The target is a GYD family protein from Planctomycetota.

Target sequence: MATFLSLITFTQQGAEAIEHTLDRAAAFEKSVAQHGGKVRELFWTLGGYDGAIVFDAPDAETAVAIELSLVRKGNVRTQTMAAFDRVQMQAILGKVS

Starting nanobody, numbered sequentially along the chain: QVQLQESGGGLVQAGGSLRLSCAASGRIFSIYDMGWFRQAPGKEREFVAAVDSDDGSTYNADSVKGRFTISRDNAKNTVSLQMNSLKPEDTAVYYCAAGAFLGSNVVRTYYWGQGTQVTVSS

Structure prediction before any mutation:
């Protein structure tokens, strides 16, 4: 199980249909679960991005499938990075030489 | 502000019927899957039934299959639970919920009602 952080930007289409943002978010949570993952946190944000999502997926390929399934709908673009919580980071530190 | 309001609970004899209703705000009703859960004394809250927000598909827990029917009324923004052939083991507080459900798999619950008591006497 791996963790990812996605920074979300609305496309023009997504901004024009902003009234659907809550149902799009709920649909994304179901999609992540269907792929064997889980949304940890989901926020709408003010500033350079319009949202942020922290989610778990079984592996990077599954995370890419989740992201492509989302972005192909045309309402958002994402910038996604691998993320590590405190427990995961402690395990990583055990590998540092 | 109240987002989900249950009604229709009460006392009923075994073998009887009861209909629960849940009024939701129109925005919640149109966005989220709707469902019913129950919690008996000393037990964990358990899934009873759900209806999908997109296609209207319904799902029931095995323990109530064939006896309970969930339905939605889009004109009134209500979801109902028709409970037939009630047994004493159906006694619980019943909760209306709005969330993301994949059948009986609860991905996330966003809103809960206050709960309504159903008591089935022998």
């Amino acid at each position: 199980m791996a963790t990812f952080l996605s920074l979300i930007t609305f496309t023009q289409q997504g901004a024009e249909a902003i009234e659907h943002t809550l149902d799009r978010a709920a649909a994304f949570e179901k999609s992540v679960a269907q792929h064997g993952g889980k949304v940890r946190e989901l926020f709408w944000t003010l500033g350079g991005y319009d949202g942020a999502i922290v989610f778990d997926a079984p592996d990077a390929e599954t995370a890419v499938a989740i992201e492509l399934s989302l972005v192909r709908k045309g309402n958002v673009r994402t910038q996604t990075m691998a993320a590590f919580d405190r427990v995961q980071m402690q395990a990583i530190l055990g590998k540092v030489s | 502000q109240v987002q989900l309001q249950e009604s229709g609970g009460g006392l009923v004899q075994a073998g009887g019927s009861l209909r629960l209703s849940c009024a939701a705000s129109g925005r919640i009703f149109s966005i989220y899957d709707m469902g019913w859960f129950r919690q008996a004394p000393g037990k964990e809250r358990e899934f009873v039934a759900a209806v999908d927000s997109d296609d209207g598909s319904t799902y029931n827990a095995d323990s109530v299959k064939g006896r309970f029917t969930i339905s939605r009324d889009n004109a009134k923004n209500t979801v109902s639970l028709q409970m037939n052939s009630l047994k004493p083991e159906d006694t619980a507080v019943y909760y209306c919920a709005a969330g993301a459900f994949l059948g009986s798999n609860v991905v996330r619950t966003y809103y809960w009602g206050q709960g309504t008591q159903v008591t089935v006497s022998s």

All structures and outcomes here are model predictions, and none has been checked by experiment.

The first design carries L102Q in the nanobody's CDR3, and it underperforms the starting sequence in silico. Leu102 lies against the target's Lys30, Ala33 and Gln34, whereas the glutamine version cannot be docked with confidence. A polar amide may be a poor match for the carbon-rich parts of these side chains.

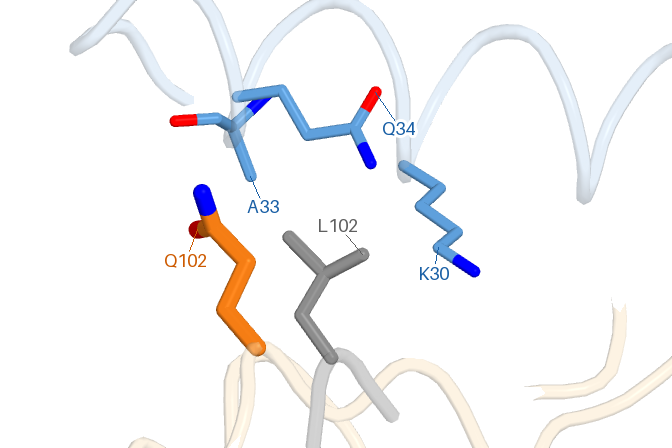
L102Q beside target Lys30, Ala33 and Gln34, with the old side chain in gray, the new one in orange and target residues in blue. The close-ups each come from a single predicted structure, whose polar contacts are dashed; only those that persist from model to model count as bonds in the text.

At the same position, L102I is predicted to be tolerated. Isoleucine gives up the contact with Lys30 but still covers the target's Ala33 and Gln34, suggesting that nonpolar character matters more than exact shape. With nothing gained, leucine stays.

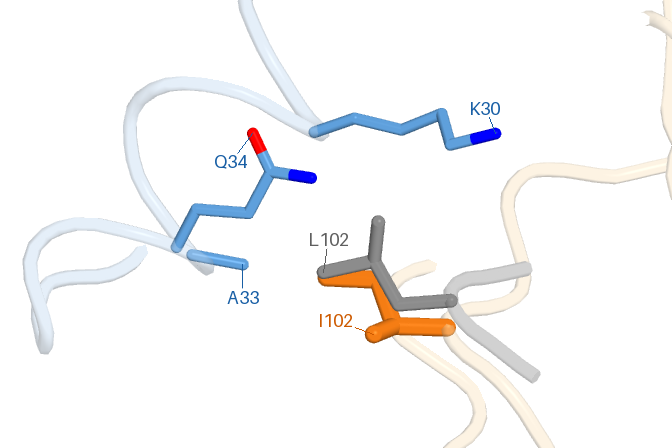
L102I with target Lys30, Ala33 and Gln34.

V107T, also in CDR3, is predicted to impair binding. Val107 rests on the target's Glu29 and Ala33, and no reliable pose emerges with threonine. The two side chains are nearly the same shape, so trading a methyl for a hydroxyl is the likely problem.

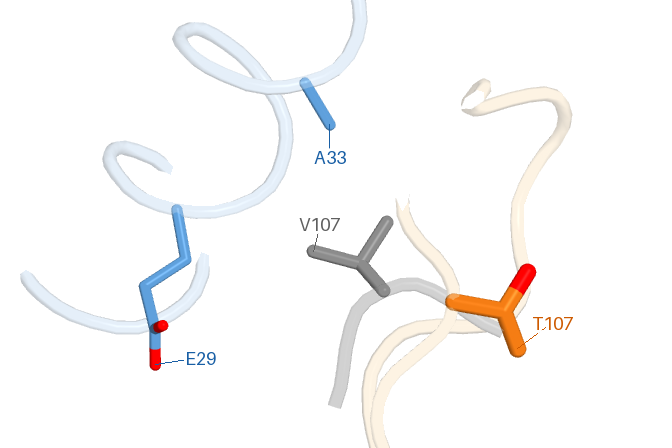
V107T laid onto the parent's pose, with target Glu29 and Ala33.

The CDR3 substitution Y110K gives a poorer predicted binder. Tyr110 hydrogen-bonds to the target's Glu29. Lysine could in principle pair with that acid, but its design has no convincing placement, perhaps because a flexible chain cannot stand in for a rigid ring holding a hydroxyl.

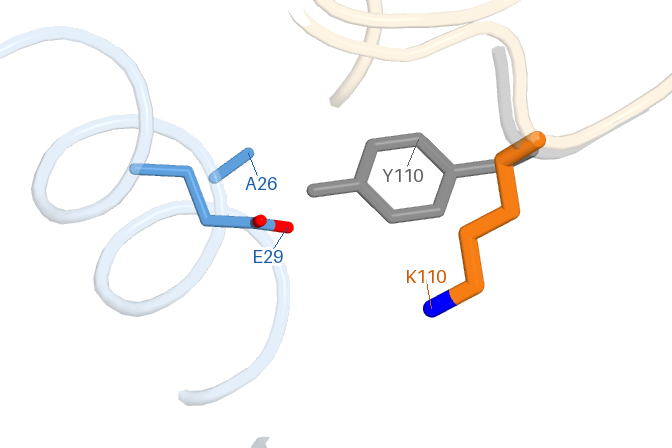
Y110K laid onto the parent's pose, with target Ala26 and Glu29.

In CDR1, I31Y is predicted to boost binding substantially. Ile31 touches the target's Leu22 and Asp23, while the larger tyrosine lies against His20 and Asp23. The binder's Arg27 now meets the same residues and forms a salt bridge with Asp23, although its Arg108 loses a hydrogen bond to the backbone of target Val39. The gain plausibly comes from CDR1 engaging the helix more fully. This design becomes the parent.

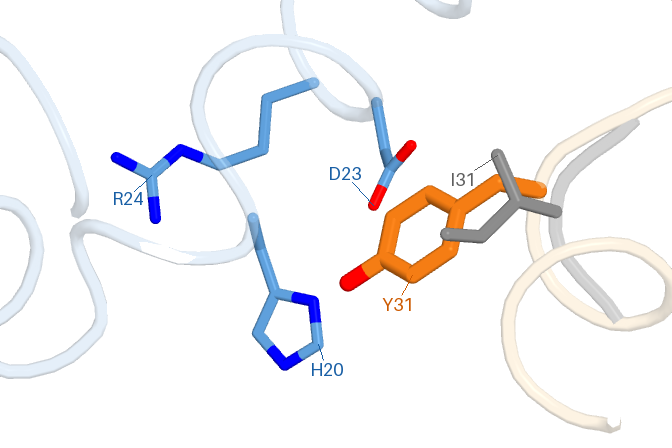
I31Y with the old binder laid onto the new pose, showing target His20, Asp23 and Arg24.

D54S in CDR2 makes little difference in silico. The parent's Asp54 forms a salt bridge with the target's Lys30, and serine makes no lasting contact. The binder's Asp33 and Asp52 also pair with that lysine, which may make Asp54 dispensable. The parent is unchanged.

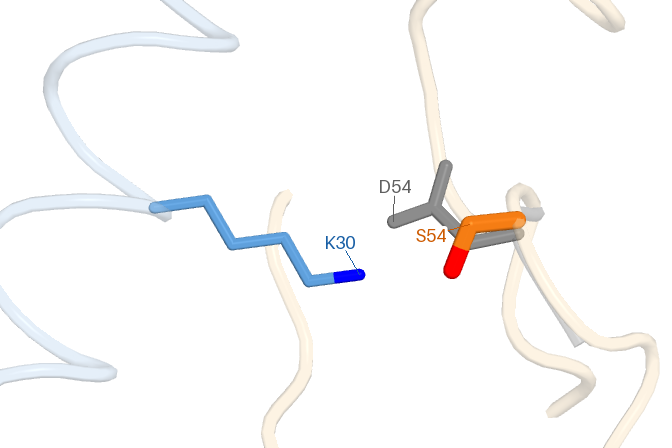
D54S with target Lys30.

Back in CDR1, Y32K is predicted to be severely damaging. Tyr32 hydrogen-bonds to the target's Asp23 and lies across both Asp23 and Ala26. With lysine the binding mode becomes uncertain, so a positive charge apparently cannot replace the ring and its hydroxyl.

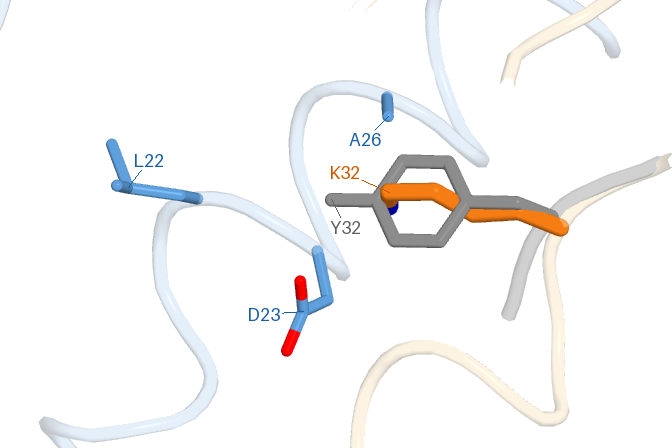
Y32K laid onto the parent's pose, with target Leu22, Asp23 and Ala26.

The design with R108N in CDR3 outperforms the parent in silico. Arg108 forms a salt bridge with the target's Glu29; asparagine makes a hydrogen bond instead and stays nestled against it. The contacts alone do not explain the gain, though a shorter side chain has less freedom to lose on binding. The new parent carries I31Y and R108N.

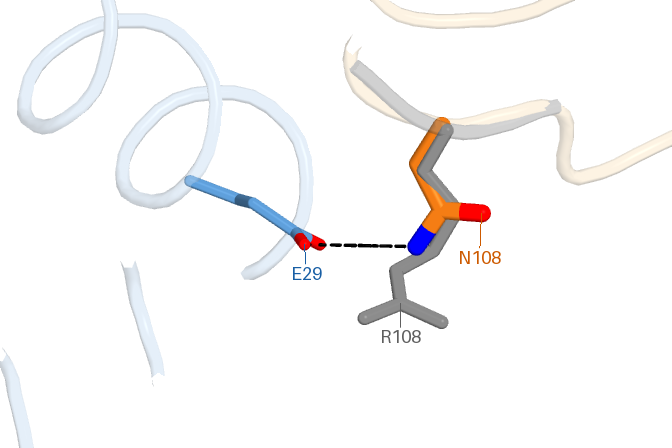
R108N with target Glu29.

Y31D sharply diminishes predicted binding. Losing the CDR1 ring removes its contact with the target's His20 and leaves a negative charge near Asp23, where repulsion is likely. The binder's Arg27 also loses its packing on both residues and its salt bridge to Asp23, making a hydrogen bond to His20 instead.

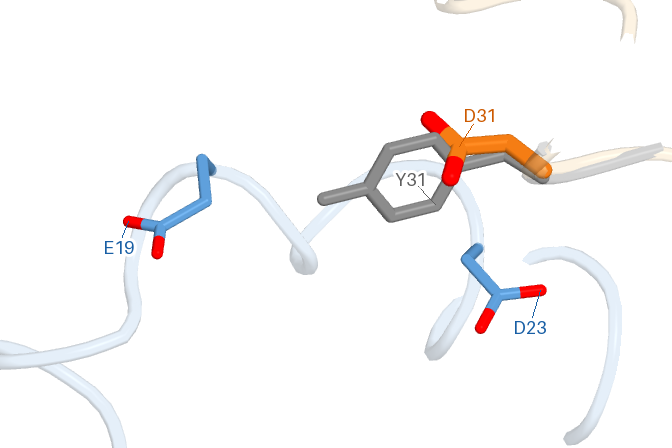
Y31D with the old binder laid onto the new pose, showing target Glu19 and Asp23.

With F101D in CDR3, the nanobody is a far poorer predicted binder. Phe101 only grazes the target's Lys30, yet the aspartate design yields no trustworthy complex. So light a contact does not account for this, and the ring may instead support the loop's shape.

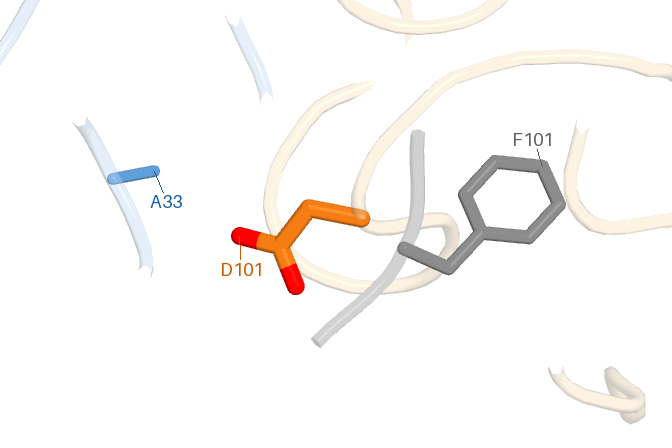
F101D laid onto the parent's pose, with target Ala33.

Next door, L102E is predicted to impair binding heavily. Leucine's fit against the target's Lys30, Ala33 and Gln34 gives way to an uncertain pose, despite the chance for glutamate to pair with the lysine. Together with the glutamine and isoleucine designs, this points to a site that prefers hydrocarbon.

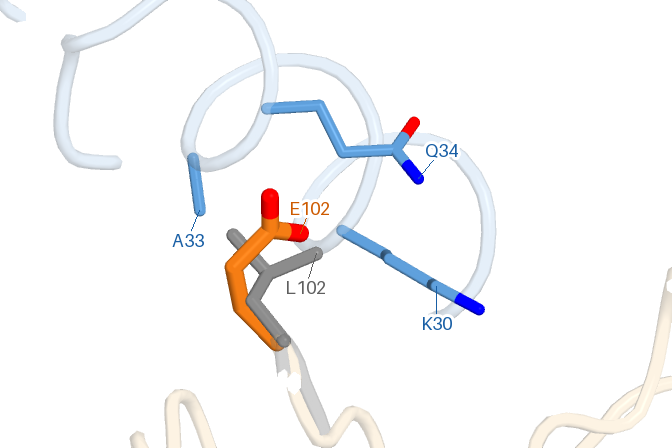
L102E with target Lys30, Ala33 and Gln34.

Y32R underperforms by a wide margin in silico. It removes the CDR1 tyrosine that covers the target's Asp23 and Ala26 and hydrogen-bonds to the former, and the model cannot settle on a complex. As with lysine, an opposite charge for Asp23 seems no substitute for aromatic packing.

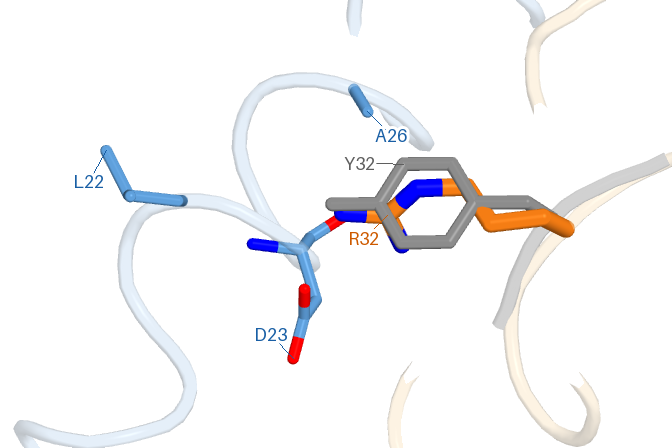
Y32R laid onto the parent's pose, with target Leu22, Asp23 and Ala26.

Returning to CDR3, N108M is predicted to diminish binding. Asn108 touches and hydrogen-bonds to the target's Glu29, while methionine finds no consistent partner. Its side chain lacks a hydrogen-bond donor, which arginine and asparagine both offer this acid.

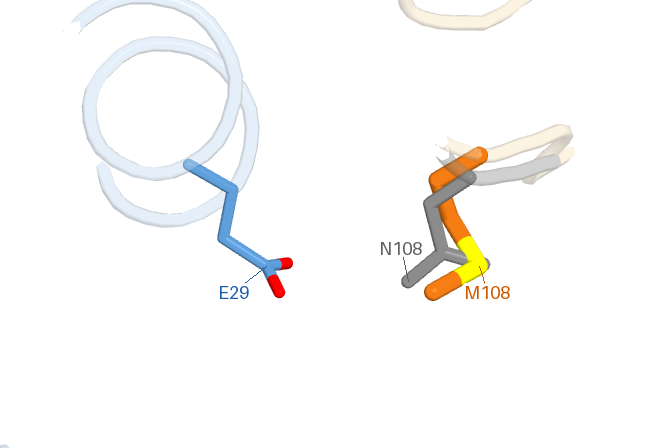
N108M with target Glu29.

The CDR1 substitution D33Q is predicted to be highly damaging. The binder's Asp33 sits against the target's Lys30 in a salt bridge, and the glutamine design has no well-defined pose. Glutamine is both neutral and longer, so either difference could be responsible.

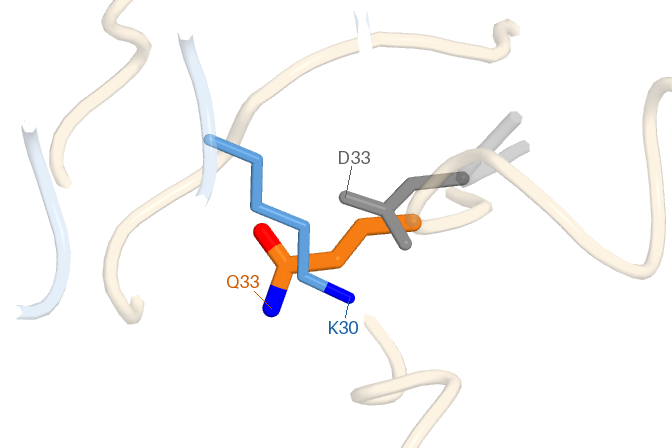
D33Q with target Lys30.

D33E likewise makes a much poorer predicted binder. Glutamate preserves the charge that pairs with the target's Lys30, yet again no dependable pose results. Charge alone is evidently insufficient, and the position probably needs aspartate's short reach.

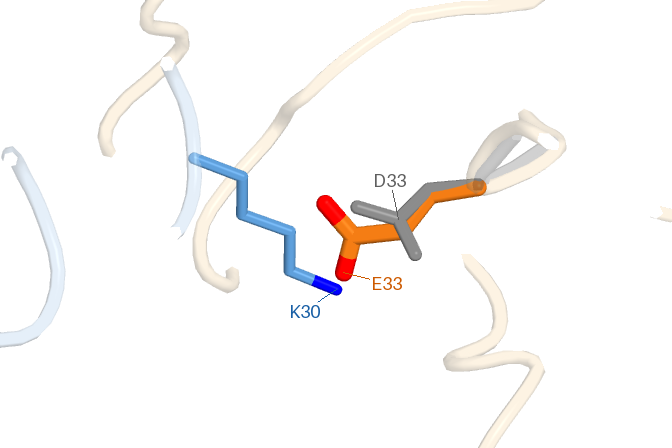
D33E laid onto the parent's pose, with target Lys30.

D54S, now made in the parent containing Asn108, is again predicted to be tolerated. The CDR2 salt bridge to the target's Lys30 disappears, and serine forms nothing stable in its place. The acids around this lysine thus appear unequal in importance. Asp54 is retained, since the change brings no benefit.

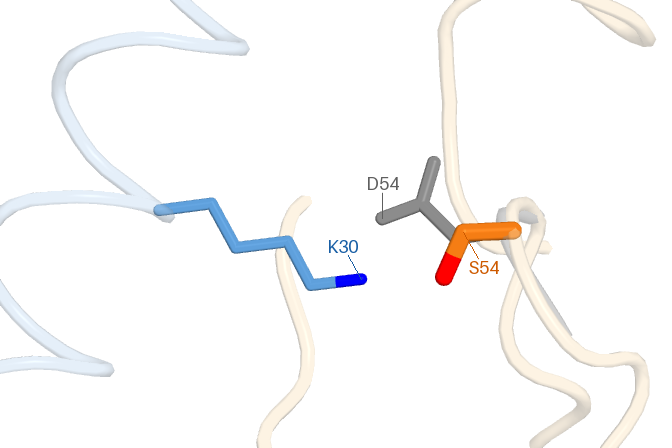
D54S in the Asn108 parent, with target Lys30.

V107F in CDR3 is predicted to weaken binding greatly. In this parent Val107 rests on the target's Ala33, and the phenylalanine design cannot be placed reliably. The ring may be too bulky, much as threonine may be too polar.

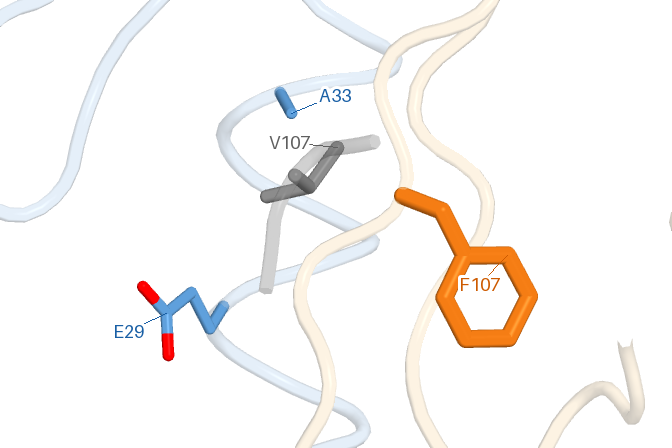
V107F laid onto the parent's pose, with target Glu29 and Ala33.

The best design overall carries I31Y and R108N. It is a far better predicted binder than the starting nanobody, although its modelled interface is only moderately confident.

Final sequence: QVQLQESGGGLVQAGGSLRLSCAASGRIFSYYDMGWFRQAPGKEREFVAAVDSDDGSTYNADSVKGRFTISRDNAKNTVSLQMNSLKPEDTAVYYCAAGAFLGSNVVNTYYWGQGTQVTVSS

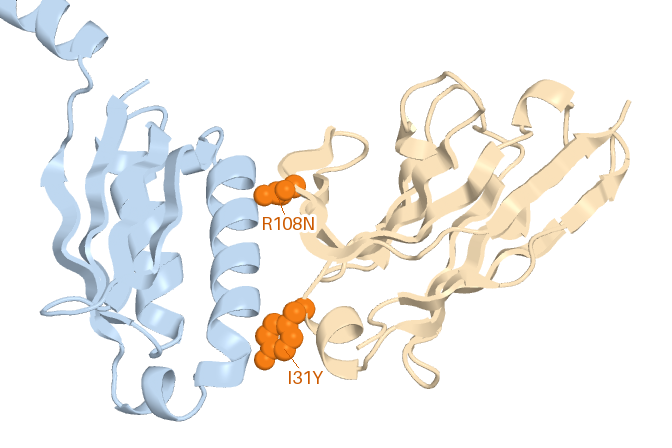
The final complex, with the target in pale blue, the binder in pale orange and the side chains that differ from the start as orange spheres.

The predictions favor a binder that follows the target's helical surface from His20 to Gln34. Around His20, Asp23 and Ala26, they favor aromatic side chains at binder positions 31 and 32, with Arg27 alongside to pair with Asp23. The target's Glu29 is best served by neutral hydrogen-bond donors, Asn108 and Tyr110. Its Lys30 calls for aspartate specifically at position 33; Asp52 and Ala100 also contact it but were never varied, and Asp54 appears optional. Near the target's Ala33 and Gln34, the preference is for modest nonpolar side chains, namely valine at 107 and leucine or isoleucine at 102, with Phe101 kept beside them.

The models argue against an acid at binder positions 31 or 101, polar groups at 102 or 107, a bulky ring at 107, a longer side chain at 33 and methionine at 108. They also disfavor trading Tyr32 or Tyr110 for a positive charge simply because a target acid is nearby. On this surface, fit and hydrogen bonding appear to count for more than adding opposite charges.